# Reading a minibinder's interface with prefoldin subunit 2

Let's begin with a phenylalanine. It sits on a strand of our target, prefoldin subunit 2 from Phaffomycetaceae, where it offers a partner both a backbone to pair with and an aromatic ring to lean against.

Here is the target: MSQQYTEVLQVKYNQYQSTINEINAKITQLKTDEEEHKIVLETLNKTPNERKCFRMVGGALIEKNVGETIPVLDVKLSNITKTVQSLTQELKKVIEEFENWKKEKHIKIIKQ

And here is our starting minibinder, 94 residues long: GPRIRVEEEKDEKGRIFYRVIVEDEKTGRELAEYLVYGGAIIADRESDLHIDPKKVKSLPLKPPKSNSKLARKAVQVVKDFFEIKFGVKVEIQN

Backbone model:
Amino acid sequence: MSQQYTEVLQVKYNQYQSTINEINAKITQLKTDEEEHKIVLETLNKTPNERKCFRMVGGALIEKNVGETIPVLDVKLSNITKTVQSLTQELKKVIEEFENWKKEKHIKIIKQ
Amino acid sequence: GPRIRVEEEKDEKGRIFYRVIVEDEKTGRELAEYLVYGGAIIADRESDLHIDPKKVKSLPLKPPKSNSKLARKAVQVVKDFFEIKFGVKVEIQN
Repeated sequence: MSQQYTEVLQVKYNQYQSTINEINAKITQLKTDEEEHKIVLETLNKTPNERKCFRMVGGALIEKNVGETIPVLDVKLSNITKTVQSLTQELKKVIEEFENWKKEKHIKIIKQ
Repeated sequence: GPRIRVEEEKDEKGRIFYRVIVEDEKTGRELAEYLVYGGAIIADRESDLHIDPKKVKSLPLKPPKSNSKLARKAVQVVKDFFEIKFGVKVEIQN
């Protein structure tokens, strides 16, 4: 009973940690994408609308101009920003659940 | 024949981008210039660069001195761009 109880607690502890790590990794990736889009948009906004702008998307070359590209990237940036905000809120909730669970079960730190 | 040179640069805010210069091998005259930000390629000037794939068997590409993940991604984006747009083989030099 005591050993089985400890094994269940260890599984749940690891599961919380895995979920937190996964959400953090996704947020980090999305923040990198967000910054890249901001930089590109800043550059395009300084560039004449008729200037040729090429994008590699899924192995295909898309030939457009700056004026056609800006609104597409604005939408993509907005979506990335919203997803980062949503995942950040989810991460906060999961961390709070983990901390409460640790207090409720009187968990000692057992990590390496 | 033409050749490609990729250079890593920083803007006034310290952000990394890549300048792509197409030049004549013999004279060094600049034929075209592009700016690369992630997967976006912007012609820095209007260029009527024409490469005849029947006459140009391969385009040499000199990569930037940086060997970062970002630099390697930029080199691959440039290689793919020229191969698709101009129908030529690009050979990365070291």

However plausible they look, all the structures and binding effects here are computed, not measured.

That phenylalanine is target Phe54. The binder's fourth strand runs alongside it, with Ile41 and Ala43 hydrogen-bonding to the backbones of target Phe54 and Lys52. The binder's helix covers target Phe54, Met56 and Leu61, while its sheet meets a target helix carrying Ile39, Val40, Thr43 and Leu44. We compare each variant with the best design so far, which I'll call the template.

## Ile42Val + Arg45Trp + Phe81Asp

We alter the binder by Ile42Val + Arg45Trp + Phe81Asp, and its predicted grip loosens greatly. In the template, Ile42 on the fourth strand rests against target Leu44, Arg45 grazes target Arg51, and Phe81 on the helix covers target Phe54 and Leu61. The variant has no reliable bound position. Putting a charge against that hydrophobic patch is a plausible cause, but we can't separate the substitutions.

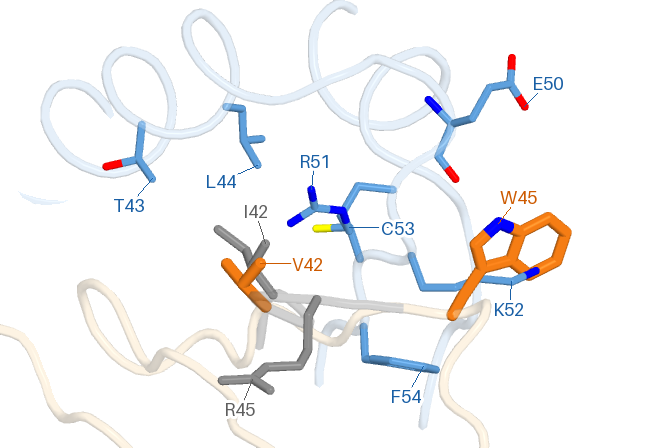
Ile42Val and Arg45Trp laid onto the template's pose near target Leu44 and Arg51, with old side chains gray, new ones orange and target residues blue. Each close-up shows one of several predicted models, with close polar atoms joined by dashes; the description keeps to bonds found in a majority of the models.

## Phe81Ser

The bottom line on Phe81Ser is poorer predicted binding. The ring that lies against target Phe54 and Leu61 gives way to a small polar group, and the binder's placement becomes uncertain. Serine presumably leaves that greasy surface uncovered.

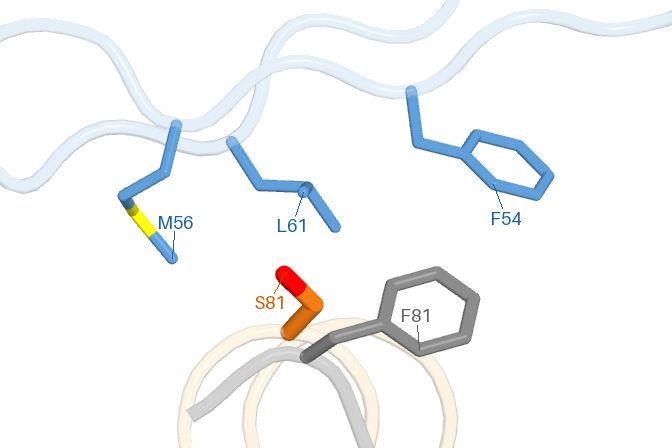
Phe81Ser beside target Phe54, Met56 and Leu61.

## Phe81Trp

When Phe81Trp is modeled, the complex is strongly destabilized. Tryptophan is still aromatic, yet no dependable arrangement replaces the contacts with target Phe54 and Leu61. Taken with serine, this suggests a space that suits phenylalanine's particular size and shape.

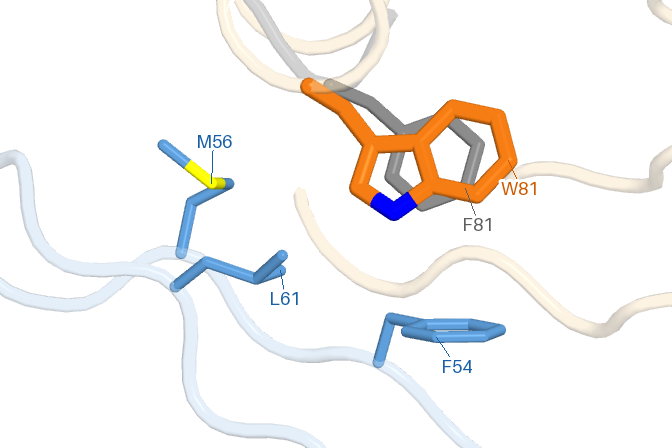
Phe81Trp with target Phe54, Met56 and Leu61.

## Ala40Glu

Modeling suggests that Ala40Glu, compared with the template, loosens binding. Binder Ala40, on the fourth strand, touches a target residue that happens to share its number, Val40. With glutamate there, the binder can't be placed with confidence, probably because a carboxylate is costly to bury against a nonpolar side chain.

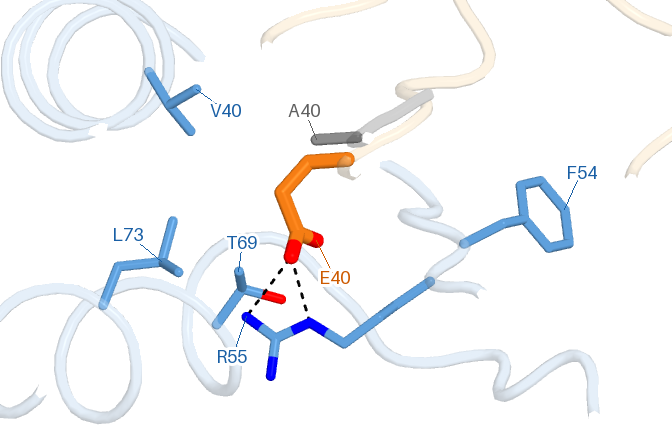
Ala40Glu among target Val40, Arg55 and Leu73.

## Ala43Trp

It is through Ala43Trp that the binder changes next, and its predicted affinity falls. Binder Ala43 works through its backbone, hydrogen-bonding to target Arg51 and Lys52. The variant gives no trustworthy complex, so I can only infer that a bulky ring crowds the place where the strands pair.

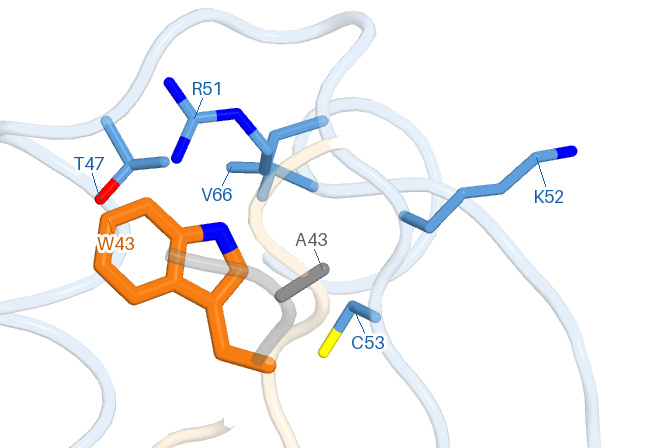
Ala43Trp laid onto the template's pose, near target Thr47, Arg51 and Lys52.

## Ala40Val

Alter the binder by Ala40Val, and its predicted grip tightens. The partner is target Val40 both before and after. Valine's extra methyl groups probably fill the space against that helix more snugly, without the charge that glutamate brings. This variant becomes our template.

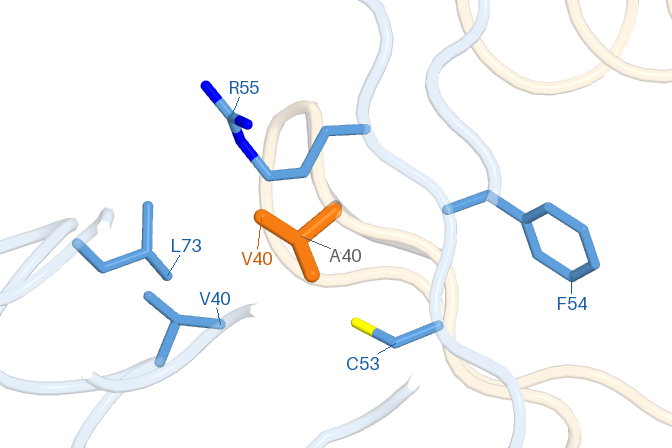
Ala40Val facing target Val40, with Cys53, Arg55 and Leu73 nearby.

## Asp80Tyr

The bottom line on Asp80Tyr is that predicted binding is essentially unaffected. Asp80, on the binder's helix, only brushes target Met56. Tyrosine lies against target Met56 and Gly59 and hydrogen-bonds to the glycine's backbone. The contacts alone don't explain why this brings no gain. We keep Asp80.

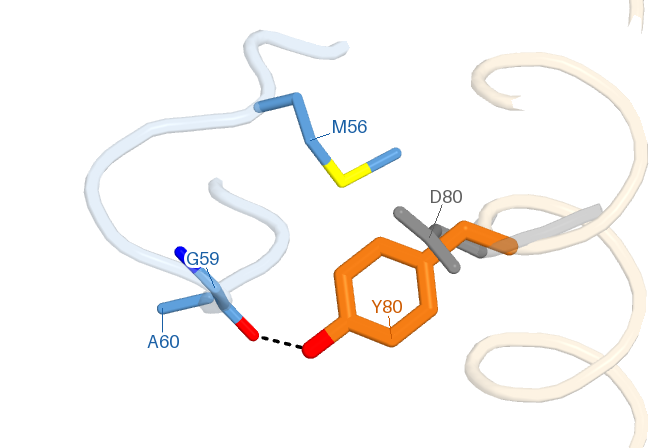
Asp80Tyr next to target Met56, Gly59 and Ala60.

## Ala43Phe

When we model Ala43Phe, the complex is severely destabilized. In this template, Ala43 nestles against target Lys52 as well as making its backbone hydrogen bonds. With phenylalanine, no convincing bound arrangement emerges. As with tryptophan, a large ring seems to keep the strands from closing up.

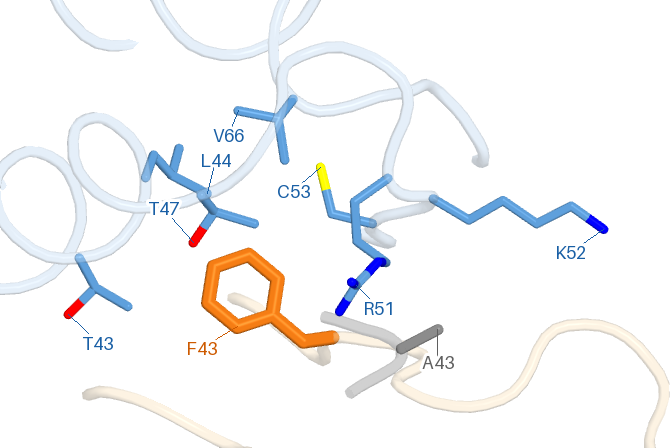
Ala43Phe amid target Thr47, Arg51, Lys52 and Cys53.

## Arg15His

The modeled complex suggests that Arg15His tightens binding relative to the template. Arg15, on the binder's second strand, touches target Ile39 and forms a salt bridge with target Glu42. Histidine keeps the Ile39 contact but gives up the bridge, and binder Asp11 now sits near the similarly charged Glu42.

You might expect a loss from that, so the contacts don't account for the result. Perhaps a compact ring is cheaper to hold still than a long, flexible arginine. We carry His15 forward with binder Val40.

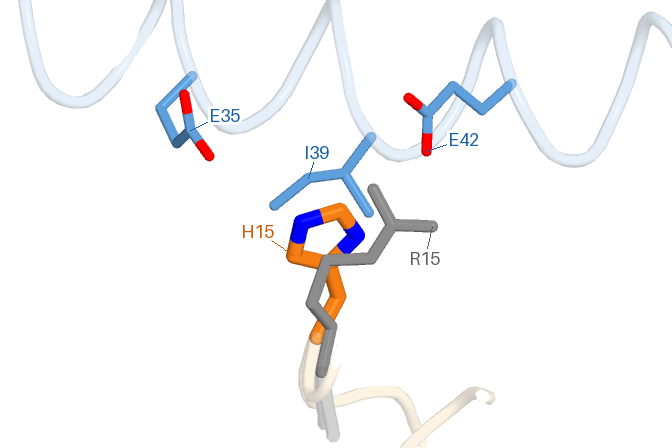
Arg15His beside target Glu35, Ile39 and Glu42.

## Ile41Lys

With Ile41Lys, the binder's predicted affinity falls steeply. Binder Ile41 both pairs with the backbone of target Phe54 and presses against its side chain. Lysine could in principle make the same backbone bond, yet the variant finds no reliable seat. That points to the side chain, a charge where a branched hydrophobic group had been.

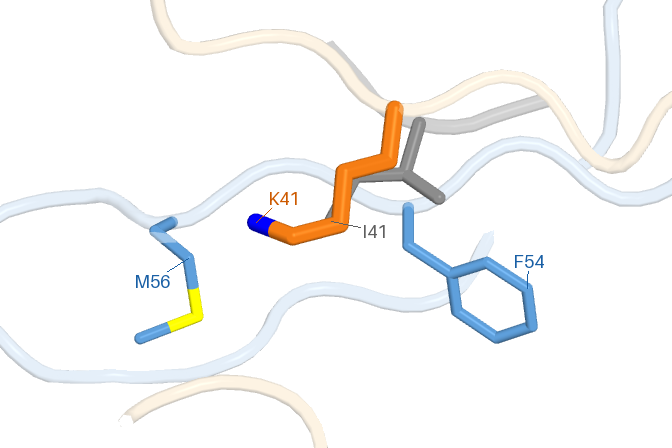
Ile41Lys with target Phe54 and Met56.

## Val40Met

We alter the binder by Val40Met, and its predicted grip loosens. Methionine keeps the contact with target Val40 and reaches on to Arg55, Thr69 and Leu73. Binder Ala43 also meets target Arg51, and the close approach of binder Asp11 to target Glu42 disappears.

But the backbone hydrogen bond from binder Gly39 to target Met56 is lost, as is the salt bridge from binder Asp44 to target Arg51. My reading is that the longer side chain disturbs the way the strand sits. Valine stays.

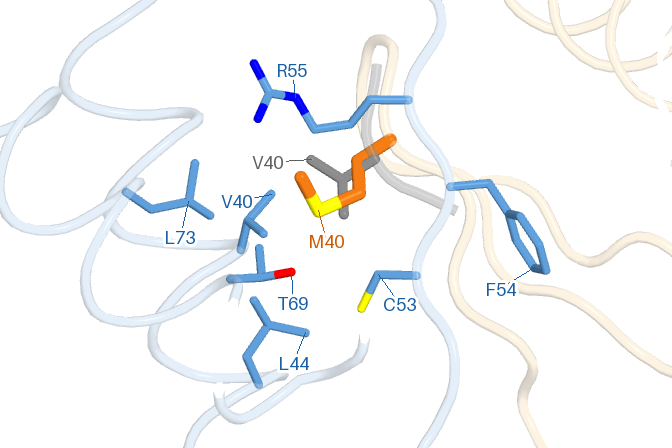
Val40Met among target Val40, Arg55, Thr69 and Leu73.

## Lys85Ile

For Lys85Ile, the bottom line is weaker predicted binding. Lys85, on the binder's helix, lays its hydrocarbon stem against target Phe54 and pairs its charge with target Glu63. Isoleucine touches Phe54 and Leu61 but can't form that bridge, and binder Asp44 also loses its bridge to target Arg51. The added hydrophobic contact apparently doesn't repay the lost charge pairing.

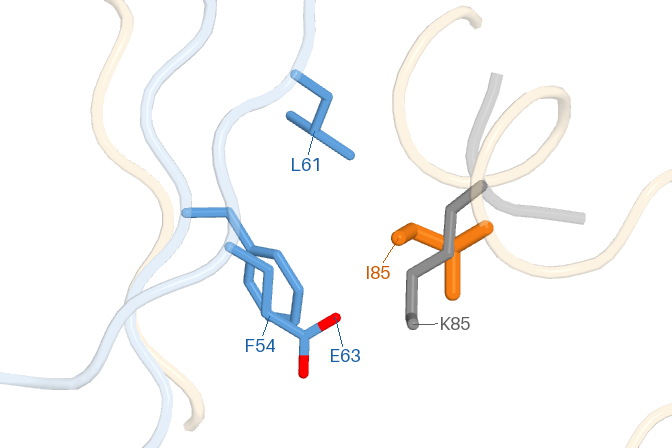
Lys85Ile near target Phe54, Leu61 and Glu63.

## Ile42Tyr

When Ile42Tyr is modeled, the complex is greatly destabilized. Binder Ile42 tucks against Leu44 on the target's helix, whereas the tyrosine variant has no well-defined docking. A long, rigid ring is probably hard to accommodate between that helix and the paired strands.

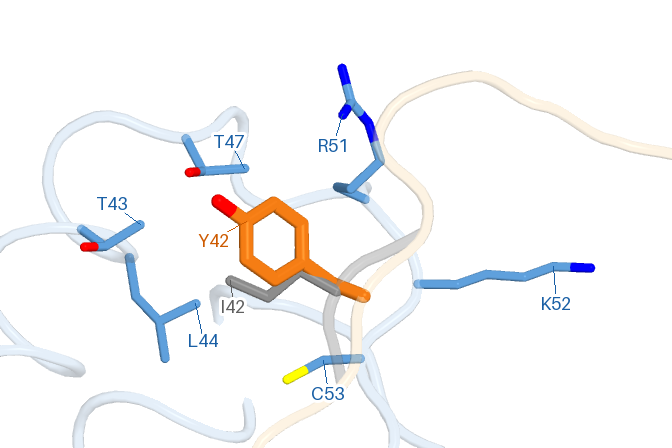
Ile42Tyr near target Thr43, Leu44 and Cys53.

## Tyr37Ile + Lys73Arg + Val77Leu

The modeled complex suggests that Tyr37Ile + Lys73Arg + Val77Leu binds more tightly than the template. On the binder's third strand, Ile37 keeps tyrosine's contacts with target Ile39 and Thr43, while giving up target Val40 and a hydrogen bond to Thr43. On the binder's helix, Arg73 forms a salt bridge with target Glu36, where lysine has no steady partner. Leu77 settles onto target Met56, which valine hardly reaches.

Elsewhere, binder Val40 and Ile42 gain contact with target Arg55 and Arg51 respectively, while the backbones of binder Gly39 and Ala43 lose hydrogen bonds to target Met56 and Arg51. Better reach from the helix may help, but no single substitution can take the credit. All three enter the template.

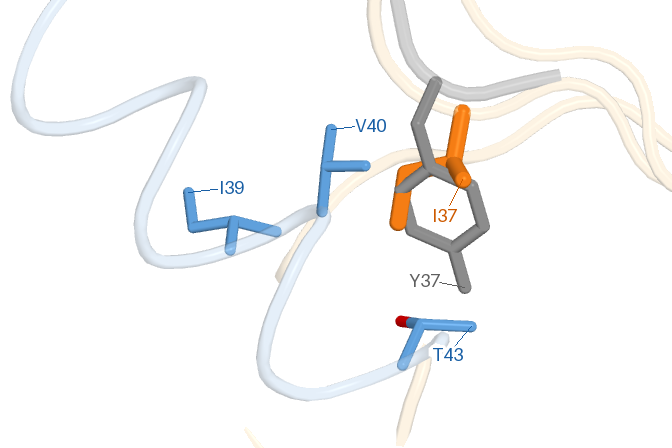
Tyr37Ile against target Ile39, Val40 and Thr43.

## Ile37Tyr + Gly39Ala + Lys69Glu

Now the binder is modified through Ile37Tyr + Gly39Ala + Lys69Glu, and its predicted affinity falls. Tyrosine regains target Val40, though not the hydrogen bond to Thr43. In the binder's loop, Ala39 only skims target Phe54, Arg55 and Met56, as glycine does. Helix position 69 has no lasting target contact either way. Binder Ile42 loses touch with target Arg51, but nothing here identifies the substitution responsible.

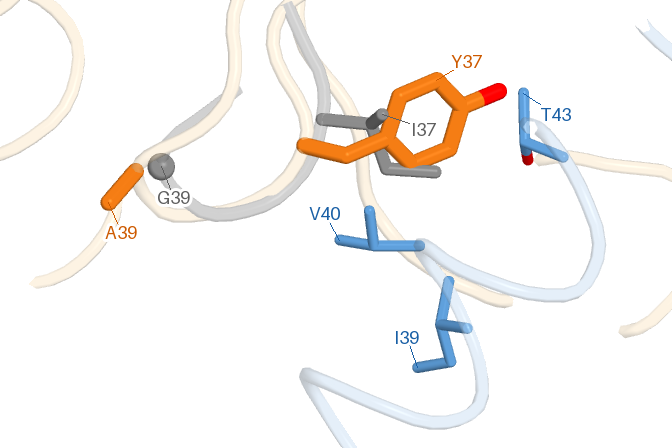
Ile37Tyr and Gly39Ala, with target Ile39, Val40 and Thr43.

## Ile42Tyr + Ala43Ile + Ile84Met

Alter the binder by Ile42Tyr + Ala43Ile + Ile84Met, and its predicted grip loosens sharply. Position 42 trades target Leu44 and Arg51 for Thr43 and Cys53. Ile43 keeps the backbone bond to target Lys52 and presses on Arg51, Lys52 and Phe54. On the binder's helix, Met84 retains target Met56 and Leu61 and adds Ala60.

Meanwhile, binder Asp44 and Glu46 lose their salt bridges to target Arg51 and Lys52. Extra bulk may be displacing this end of the strand, which would fit the large loss from Ile42Tyr alone.

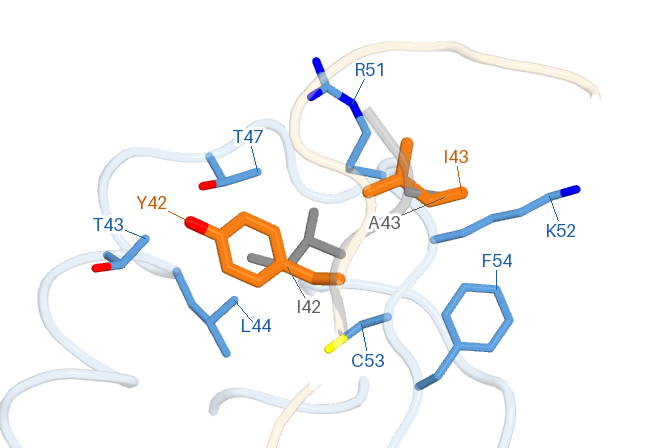
Ile42Tyr and Ala43Ile among target Thr43, Leu44, Arg51, Lys52 and Phe54.

## Ala43Val + Asp48Tyr + Lys85Glu

The bottom line on Ala43Val + Asp48Tyr + Lys85Glu is poorer predicted binding. Val43 preserves the backbone pairing with target Lys52 and adds some packing there. Binder loop position 48 makes no consistent contact before or after. Glu85 still touches target Phe54, but now presents a negative charge to target Glu63.

Binder Asp80 gains contact with target Met56, while binder Glu46 loses its bridge to target Lys52. The charge reversal is a reasonable suspect, given Lys85Ile, though it isn't isolated here.

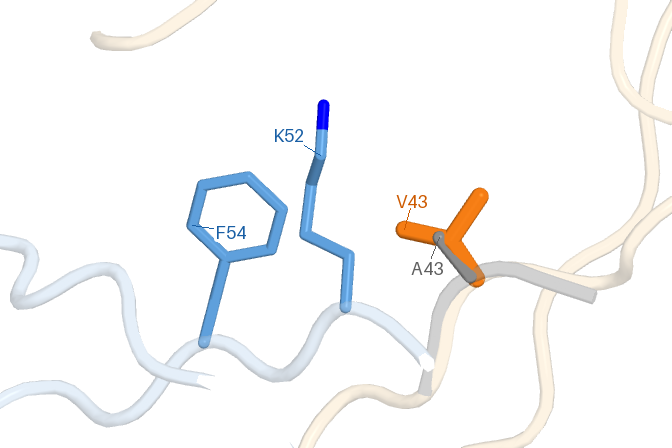
Ala43Val beside target Lys52 and Phe54.

## Leu35Glu + Val40Lys + Asp44Lys

When Leu35Glu + Val40Lys + Asp44Lys is modeled, the complex is heavily destabilized. Position 35, on the binder's third strand, only grazes target Thr43 in either form. Lys40 leaves target Val40 and Arg55 for Cys53 and Leu73, taking a charge into largely nonpolar surroundings. At binder position 44, a backbone hydrogen bond replaces the salt bridge to target Arg51.

Binder Ile42 also loses target Arg51, and binder Arg73 and Lys85 lose their bridges to target Glu36 and Glu63. Together, the new charges seem to unsettle even distant parts of the interface.

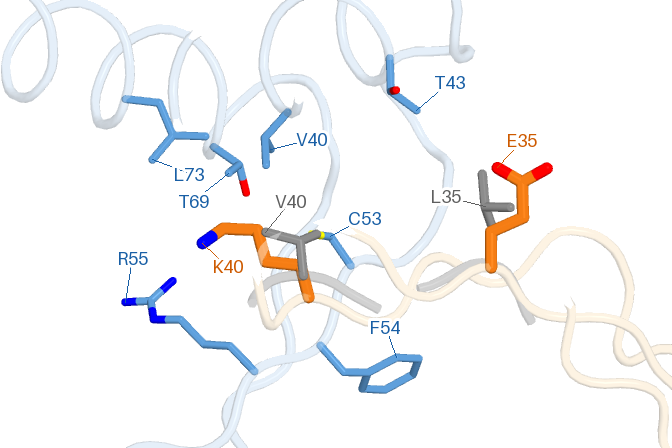
Val40Lys and Leu35Glu, with target Val40, Thr43, Cys53 and Leu73.

## What this target asks of a binder

The best design of the series carries Arg15His + Tyr37Ile + Ala40Val + Lys73Arg + Val77Leu. Its predicted binding is far better than that of the start, and its interface is modeled with confidence.

Here is its sequence: GPRIRVEEEKDEKGHIFYRVIVEDEKTGRELAEYLVIGGVIIADRESDLHIDPKKVKSLPLKPPKSNSKLARRAVQLVKDFFEIKFGVKVEIQN

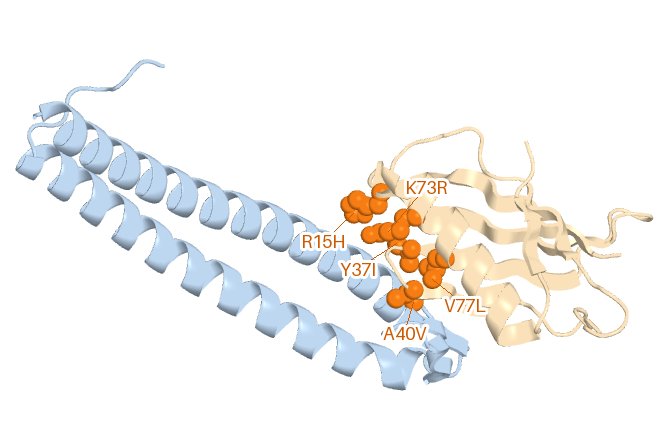
The whole final complex, with the target pale blue, the binder pale orange and the side chains that differ from the start as orange spheres.

So what should you take away? The predictions favor a binder strand that pairs with the backbones of target Lys52 and Phe54 and carries closely fitted nonpolar side chains. That means valine at 40, which outranks both alanine and methionine, isoleucines at 41 and 42, and a small alanine at 43.

Over target Phe54, Met56 and Leu61, they favor a hydrophobic helix face, with binder Phe81 flanked by Leu77 and Ile84. Against target Ile39, the best design places His15 and Ile37. Around the rim, it matches charges: binder Lys13, Arg73 and Lys85 meet target Glu42, Glu36 and Glu63, while binder Asp44 and Glu46 meet target Arg51 and Lys52. Remember that Ile37, Arg73 and Leu77 earn their places only as a group.

The predictions disfavor charges at binder positions 40 and 41, aromatic bulk at 42 and 43, a smaller polar residue or a larger ring at 81, and loss of the positive charge at 85. Simply touching more of the target, as Tyr80 and Met40 do, is not enough to improve predicted binding.